User: How does this nanobody sit on its target, a phage tail terminator family protein from Apilactobacillus?

Target: MFIKLILDELYRVFGANITIYRENVKEGFEEPSFFVPSPTLMSKSELGNKYKTNYSYQIIYFPHADHINDDIEDASMLFNYGFLNLGNYTVHNKNMTQSDNALVFTFDLYGLVIPKEDDIKMESLQDRS

Starting nanobody: QVQLQESGGGLVQAGGSLRLSCAAAGRTDSILAMGWFRQAPGKEREFVGTMYLAVGLTYYADSVKGRFIISRDNAKNTVYLQMNSLKPEDTAVYYCAAKEGLGTGESRYQYWGQGTQVTVSS

Modelled complex:
Amino acid sequence: MFIKLILDELYRVFGANITIYRENVKEGFEEPSFFVPSPTLMSKSELGNKYKTNYSYQIIYFPHADHINDDIEDASMLFNYGFLNLGNYTVHNKNMTQSDNALVFTFDLYGLVIPKEDDIKMESLQDRS
Amino acid sequence: QVQLQESGGGLVQAGGSLRLSCAAAGRTDSILAMGWFRQAPGKEREFVGTMYLAVGLTYYADSVKGRFIISRDNAKNTVYLQMNSLKPEDTAVYYCAAKEGLGTGESRYQYWGQGTQVTVSS
């Protein structure tokens, strides 16, 4: 699972005690913490019975309020020195932007292979012979 | 919790070399960085260098750049401080320290060893 690769790299680079959110929470995020929203599909092409896809990923780091700039600078360096590969995939187009009191880290993965949904429709039509 | 234990201190002649070790025990998978501070007699404790363990990123104080090298043993939770071209002004108690969070400065380090004495004679 591709998201698991990202979470594993976060734990590797930033340590086991970090807090990671996958969903927004009503009360807001703890600080410090990471938010990993769903990726954005950039492109999709056919590869036999599968799709070959390219995705853009985002990780948002929320620093402790007392040390915002200092912590963001460190996080930026750790993202830059880490996140080189995720499993067998090379990380591309790393970009880091500070937005207000958060660090927004983005990158791309190319050539993610996923199954086609065609077989689901054929199964639901059921043969009545 | 994390426990740190320094070793390798001692007496060395100026121009010589010495390697310090710092072994970490306990919840070591939470450690983001391990580093070294030193305190000479009558002076404030000062930063020497640190390593962010997972990615190997290192930082050094200007006074030791090019002479001191931080390394780690991938199989053990141990970092080393290789001190080369030692000078009498390097004489100090050297402390290993570890932190779980980002940021610089002594106050960000949560775990400290007891220190090991390094004495550089002329």
């Amino acid at each position: 699972m591709f998201i698991k690769l990202i979470l594993d790299e976060l734990y590797r680079v930033f340590g086991a005690n970090i807090t990671i959110y996958r969903e927004n929470v009503k009360e807001g995020f703890e600080e410090p913490s990471f938010f990993v929203p769903s990726p954005t599909l950039m492109s999709k092409s056919e590869l036999g019975n599968k799709y070959k896809t390219n995705y853009s990923y985002q990780i948002i780091y929320f620093p402790h309020a007392d040390h915002i700039n200092d912590d963001i600078e460190d996080a930026s360096m750790l993202f830059n020195y880490g996140f080189l590969n995720l499993g067998n995939y090379t990380v591309h187009n790393k970009n880091m932007t500070q937005s207000d009191n958060a660090l927004v880290f983005t990158f791309d993965l190319y050539g993610l292979v996923i199954p086609k949904e065609d077989d689901i429709k054929m199964e639901s039509l059921q043969d009545r012979s | 919790q994390v426990q740190l234990q320094e070793s390798g201190g001692g007496l060395v002649q100026a121009g010589g070399s010495l390697r310090l070790s710092c072994a970490a025990a306990g919840r070591t998978d939470s450690i983001l960085a391990m580093g070294w501070f030193r305190q000479a007699p009558g002076k404030e404790r000062e930063f020497v260098g640190t390593m962010y363990l997972a990615v190997g990123l290192t930082y050094y104080a200007d006074s030791v750049k090019g002479r001191f090298i931080i390394s780690r043993d991938n199989a053990k939770n141990t970092v080393y401080l290789q001190m080369n071209s030692l000078k009498p002004e390097d004489t100090a108690v050297y402390y290993c320290a570890a932190k779980e969070g980002l940021g610089t400065g002594e106050s960000r380090y949560q775990y400290w060893g007891q220190g090991t004495q390094v004495t550089v004679s002329s």

Reply: Every structure and binding outcome here comes from prediction, and nothing is measured. With each chain numbered sequentially, CDR1 lies against target F14, A16 and N17. CDR2 covers a hydrophobic patch of target V13, M77, L78 and Y81, while CDR3 meets the acidic target residues D70, D71 and D74. This design is our first reference.

User: Binder Y52 hydrogen-bonds to target D74 and touches L78; binder L102 nestles among target F14, Y61, D71, D74 and A75. Is Y52->D with L102->I likely to harm binding?

Reply: Yes, the predicted harm is large, and the mutant has no reliable pose. Aspartate may repel target D74, and isoleucine's branching may fit poorly.

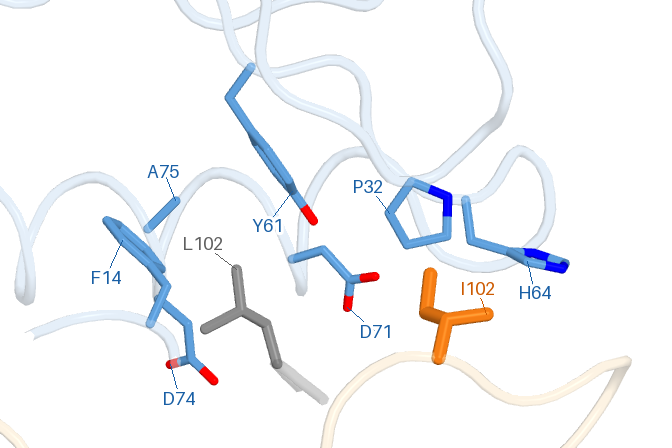
L102->I overlaid on the reference pose near target F14, Y61 and D74, with the old side chain gray, the new orange and target residues blue. Throughout, dashed lines are the polar contacts of just the one model drawn; the text follows the consensus of the predictions, so the two can differ.

User: Binder D29 and G103 make backbone hydrogen bonds to target A16 and D74, respectively. If the reference acquires D29->R and G103->P, which way does binding move?

Reply: Sharply downward, most likely. No dependable pose emerges. Proline may distort the loop, though the two changes can't be separated.

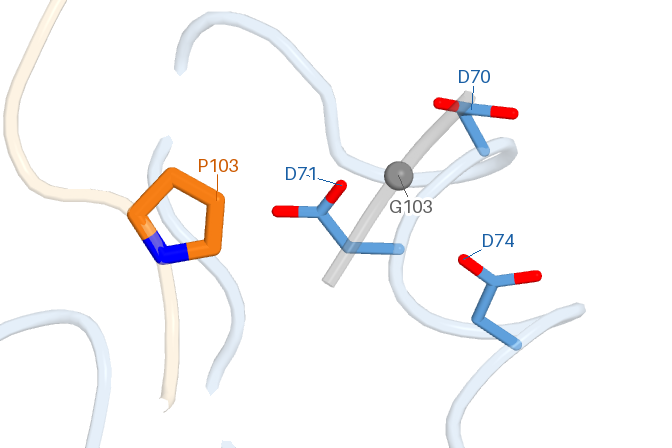
G103->P overlaid on the reference pose near target D70, D71 and D74.

User: Binder S30 touches target N17; binder A54 touches target V13 and R12, bonding to R12 through its backbone. Should we expect improvement from S30->L with A54->S?

Reply: Yes, improvement is expected, and this becomes the reference. S54 keeps the R12 bond and adds a hydrogen bond to target V13's backbone, while L30 finds no steady partner. The small hydroxyl plausibly helps.

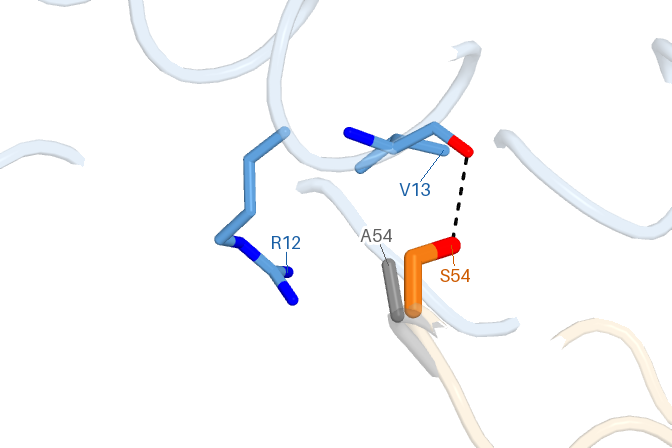
A54->S beside target R12 and V13.

User: Binder L57 rests on target M77 and Y81; binder R108 touches target H67 and salt-bridges D71. Is L57->D with R108->F likely to hurt?

Reply: Yes, likely a great deal. D57 retains only Y81, and F108 only H67. Putting a carboxylate on a hydrophobic patch and losing a salt bridge could both be costly.

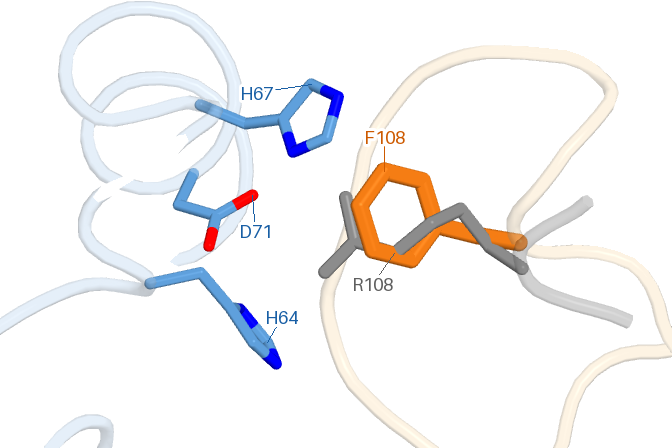
R108->F beside target H64, H67 and D71.

User: Binder T104 hydrogen-bonds to target D70, and binder R108 still meets target H67 and D71. Where would T104->R with R108->H move binding?

Reply: Upward, most likely, so both changes carry forward. R104 forms salt bridges with target D70, E73 and D74, while H108 keeps the H67 contact. Engaging that acidic cluster seems to outweigh losing the D71 bridge, binder Y52's bond to D74 and binder L102's contact with target F14.

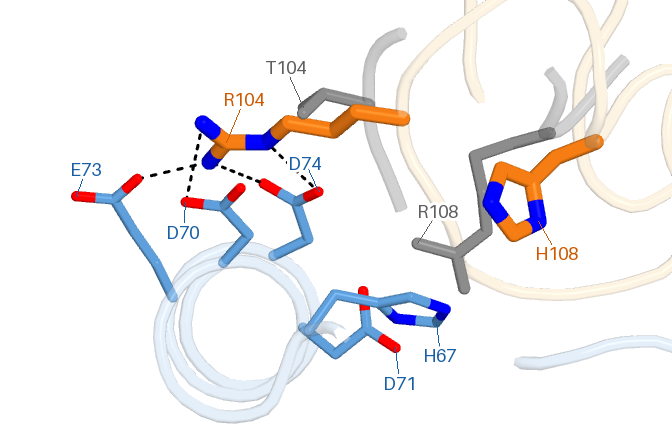
T104->R and R108->H with target H67, D70, D71, E73 and D74.

User: Binder Y52 now leans on target L78, and binder L57 on target M77 and Y81. Should Y52->R with L57->F improve things?

Reply: No, expect a steep decline. Both keep their partners, but the pose shifts and binder L102 loses target D71. The contacts alone don't explain so large a drop.

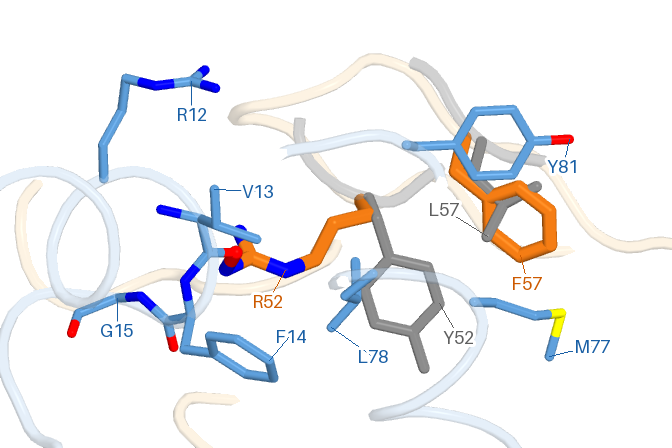
Y52->R and L57->F near target M77, L78 and Y81.

User: Binder L57 covers target M77 and Y81, and binder E100 hydrogen-bonds to target N17. Is L57->R with E100->L likely to be harmful?

Reply: No, likely beneficial, and this mutant becomes the reference. R57 keeps both contacts and hydrogen-bonds to Y81, L100 rests against N17, and binder Y52 and Y59 gain target M77. Arginine's long stem may stand in for leucine while its tip adds a bond.

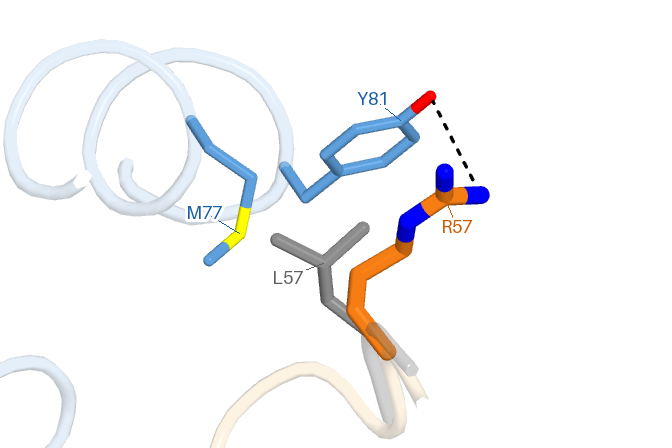
L57->R beside target M77 and Y81.

User: Binder S54 bonds to target R12 and V13, and binder G103's backbone now bonds to target D71. Which direction would binding take with S54->A and G103->L?

Reply: Far downward, by prediction. A54 loses the V13 bond. L103 trades its D71 bond for contact with target H64 and H67, and binder H108 loses H67. The loop may need glycine's smallness or flexibility.

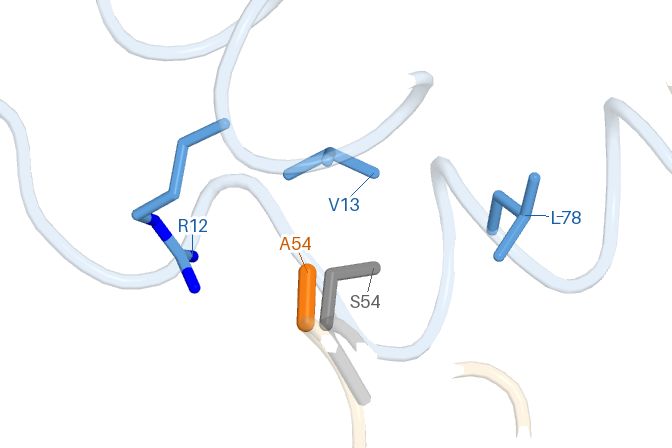
S54->A near target R12, V13 and L78.

User: Binder L32 touches target F14, and binder V55 touches target Y81. Would we expect a gain from L32->I with V55->T?

Reply: No, expect a decline. I32 keeps F14 and T55 reaches target M77, L78 and Y81, but binder L100 loses target N17. Threonine's hydroxyl may be poorly satisfied in such greasy surroundings.

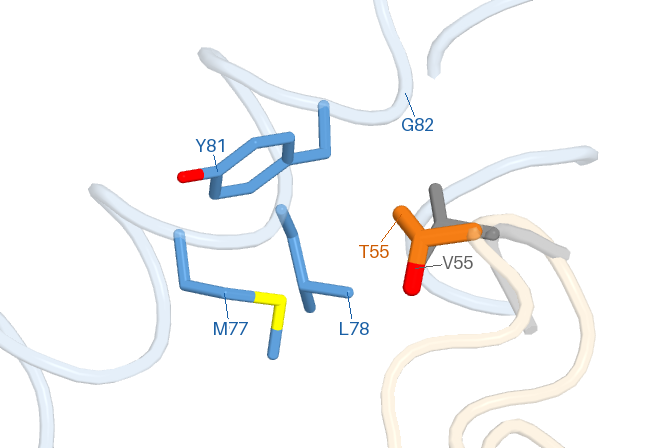
V55->T among target M77, L78 and Y81.

User: Binder L100 lies against target N17, and binder L102 against target Y61, D71, D74 and A75. Is L100->S with L102->Y likely to damage binding?

Reply: Yes, severe damage is predicted, with no trustworthy placement of the mutant. Tyrosine may be too bulky for a site that suits leucine.

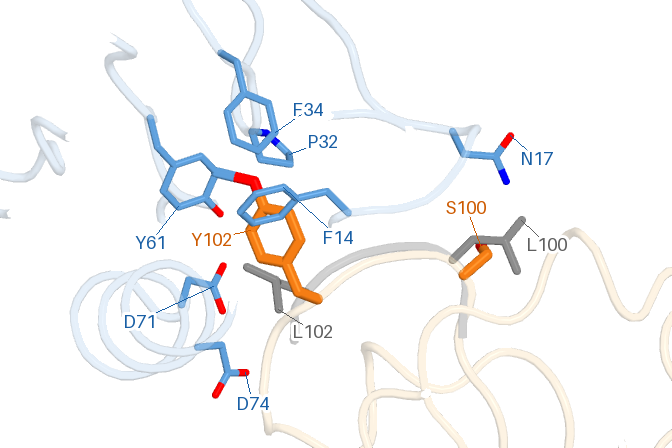
L102->Y and L100->S near target F14, N17, Y61 and D74.

User: Binder S54 bonds to target R12 and V13, while binder R104 bridges target D70, E73 and D74. With S54->T and R104->S, where does binding go?

Reply: Steeply down, most likely. T54 loses the R12 bond, and CDR1 loses contacts with target A16 and N17. S104 hydrogen-bonds to target D71, probably a poor substitute for the salt bridges.

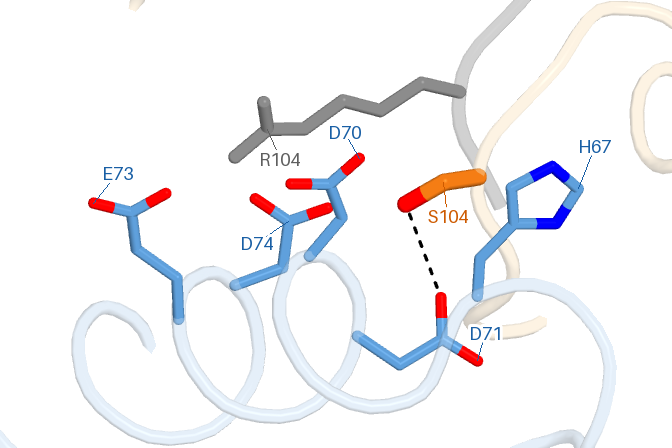
R104->S near target D70, D71, E73 and D74.

User: Starting from those same contacts, should we expect S54->Y with R104->S to improve on the reference?

Reply: No, expect a large decline. Y54 bonds to target E9 and touches R12 and V13 without bonding to either; S104 bonds to target D70. Both S104 mutants lose the positive charge, a plausible cause, but both also replace S54.

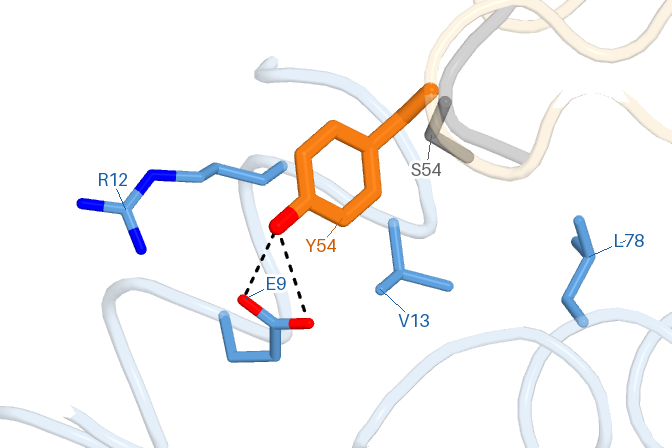
S54->Y beside target E9, R12 and V13.

User: Binder Y52 sits on target M77 and L78, and binder V55 on target Y81. Is Y52->L with V55->M likely to be detrimental?

Reply: Yes, likely very much so, and the pose becomes uncertain. Both replacements are hydrophobic, which suggests that this patch also demands the proper shape.

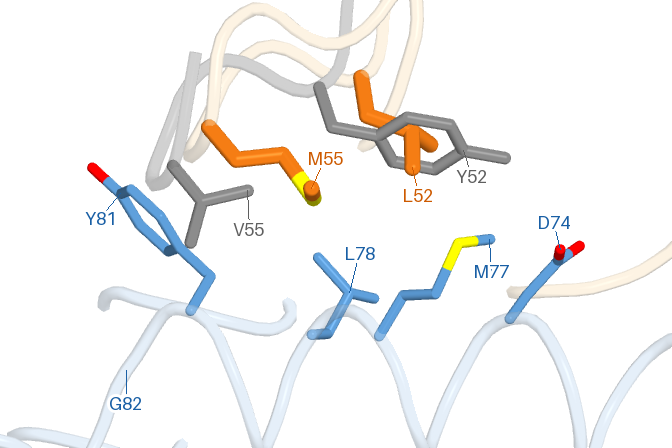
V55->M and Y52->L near target M77, L78 and Y81.

User: Binder L32 contacts target F14, and binder L102 contacts target Y61, D71, D74 and A75. How would binding move under L32->T with L102->Q?

Reply: Strongly downward, most likely. T32 only grazes target F14 and G15, Q102 exchanges its packing for a hydrogen bond to F14's backbone, and binder L30 and L100 lose target N17. The polar contact apparently cannot repay the lost hydrophobic burial.

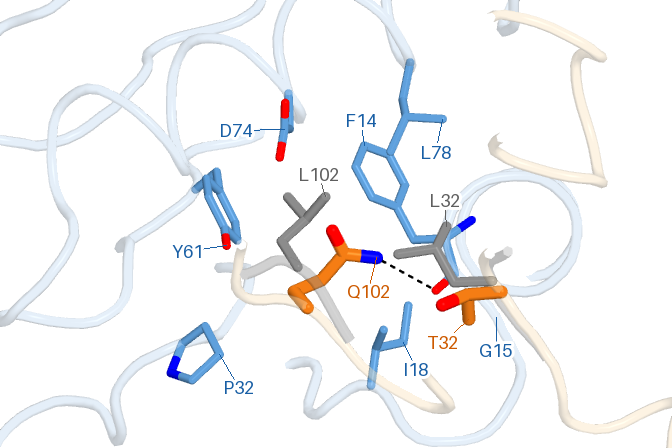
L102->Q and L32->T near target F14, G15 and Y61.

User: Binder Y52 rests on target M77 and L78, and binder S54 bonds to target R12 and V13. Should Y52->D with S54->E help?

Reply: No, expect a major decline, with no convincing pose. Two carboxylates probably suit a hydrophobic patch bordered by target D74 poorly.

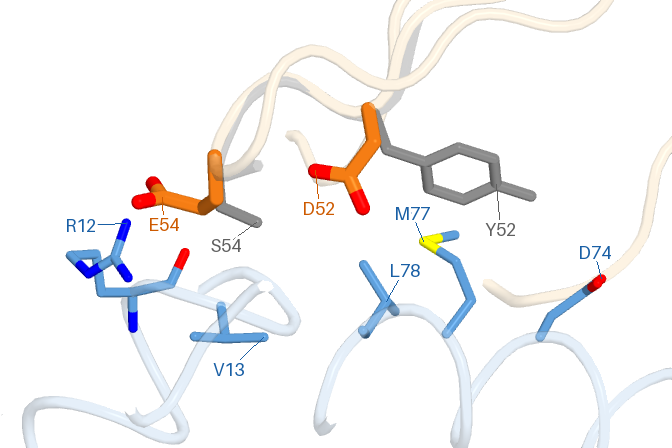
S54->E and Y52->D overlaid on the reference pose near target R12, V13, D74 and L78.

User: Which design is best overall, and what does this target want?

Reply: The best carries S30->L, A54->S, L57->R, E100->L, T104->R and R108->H. It is predicted to be far better than the start, with a confidently modelled interface.

Final nanobody: QVQLQESGGGLVQAGGSLRLSCAAAGRTDLILAMGWFRQAPGKEREFVGTMYLSVGRTYYADSVKGRFIISRDNAKNTVYLQMNSLKPEDTAVYYCAAKLGLGRGESHYQYWGQGTQVTVSS

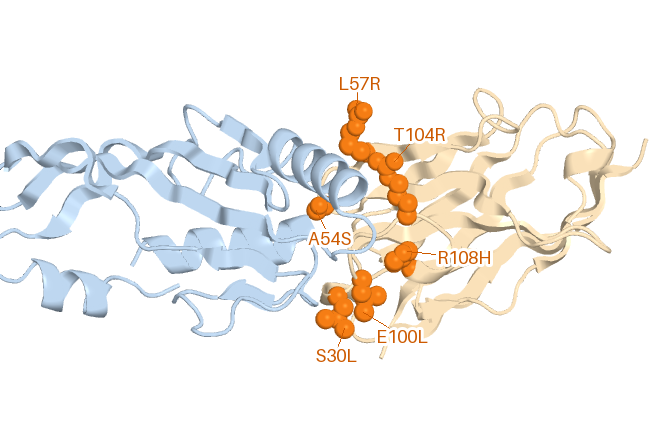
The final complex, with the target pale blue, the binder pale orange and changed side chains as orange spheres.

Because the changes come in pairs, each position's role is an inference. In CDR3, the predictions favor arginine at 104 facing target D70, E73 and D74, glycine at 103, and leucine at 102 against target Y61 and A75. In CDR2, they favor tyrosine at 52, valine at 55 and long-stemmed arginine at 57 over target M77, L78 and Y81, with a small serine at 54 bonding to target V13's backbone. Binder leucines at 30, 32 and 100 cover target F14, A16 and N17.

The predictions disfavor acidic side chains at binder 52, 54 or 57, larger residues at 54 or 103, losing the positive charge at 104, and altering the shape or polarity of 52 or 102.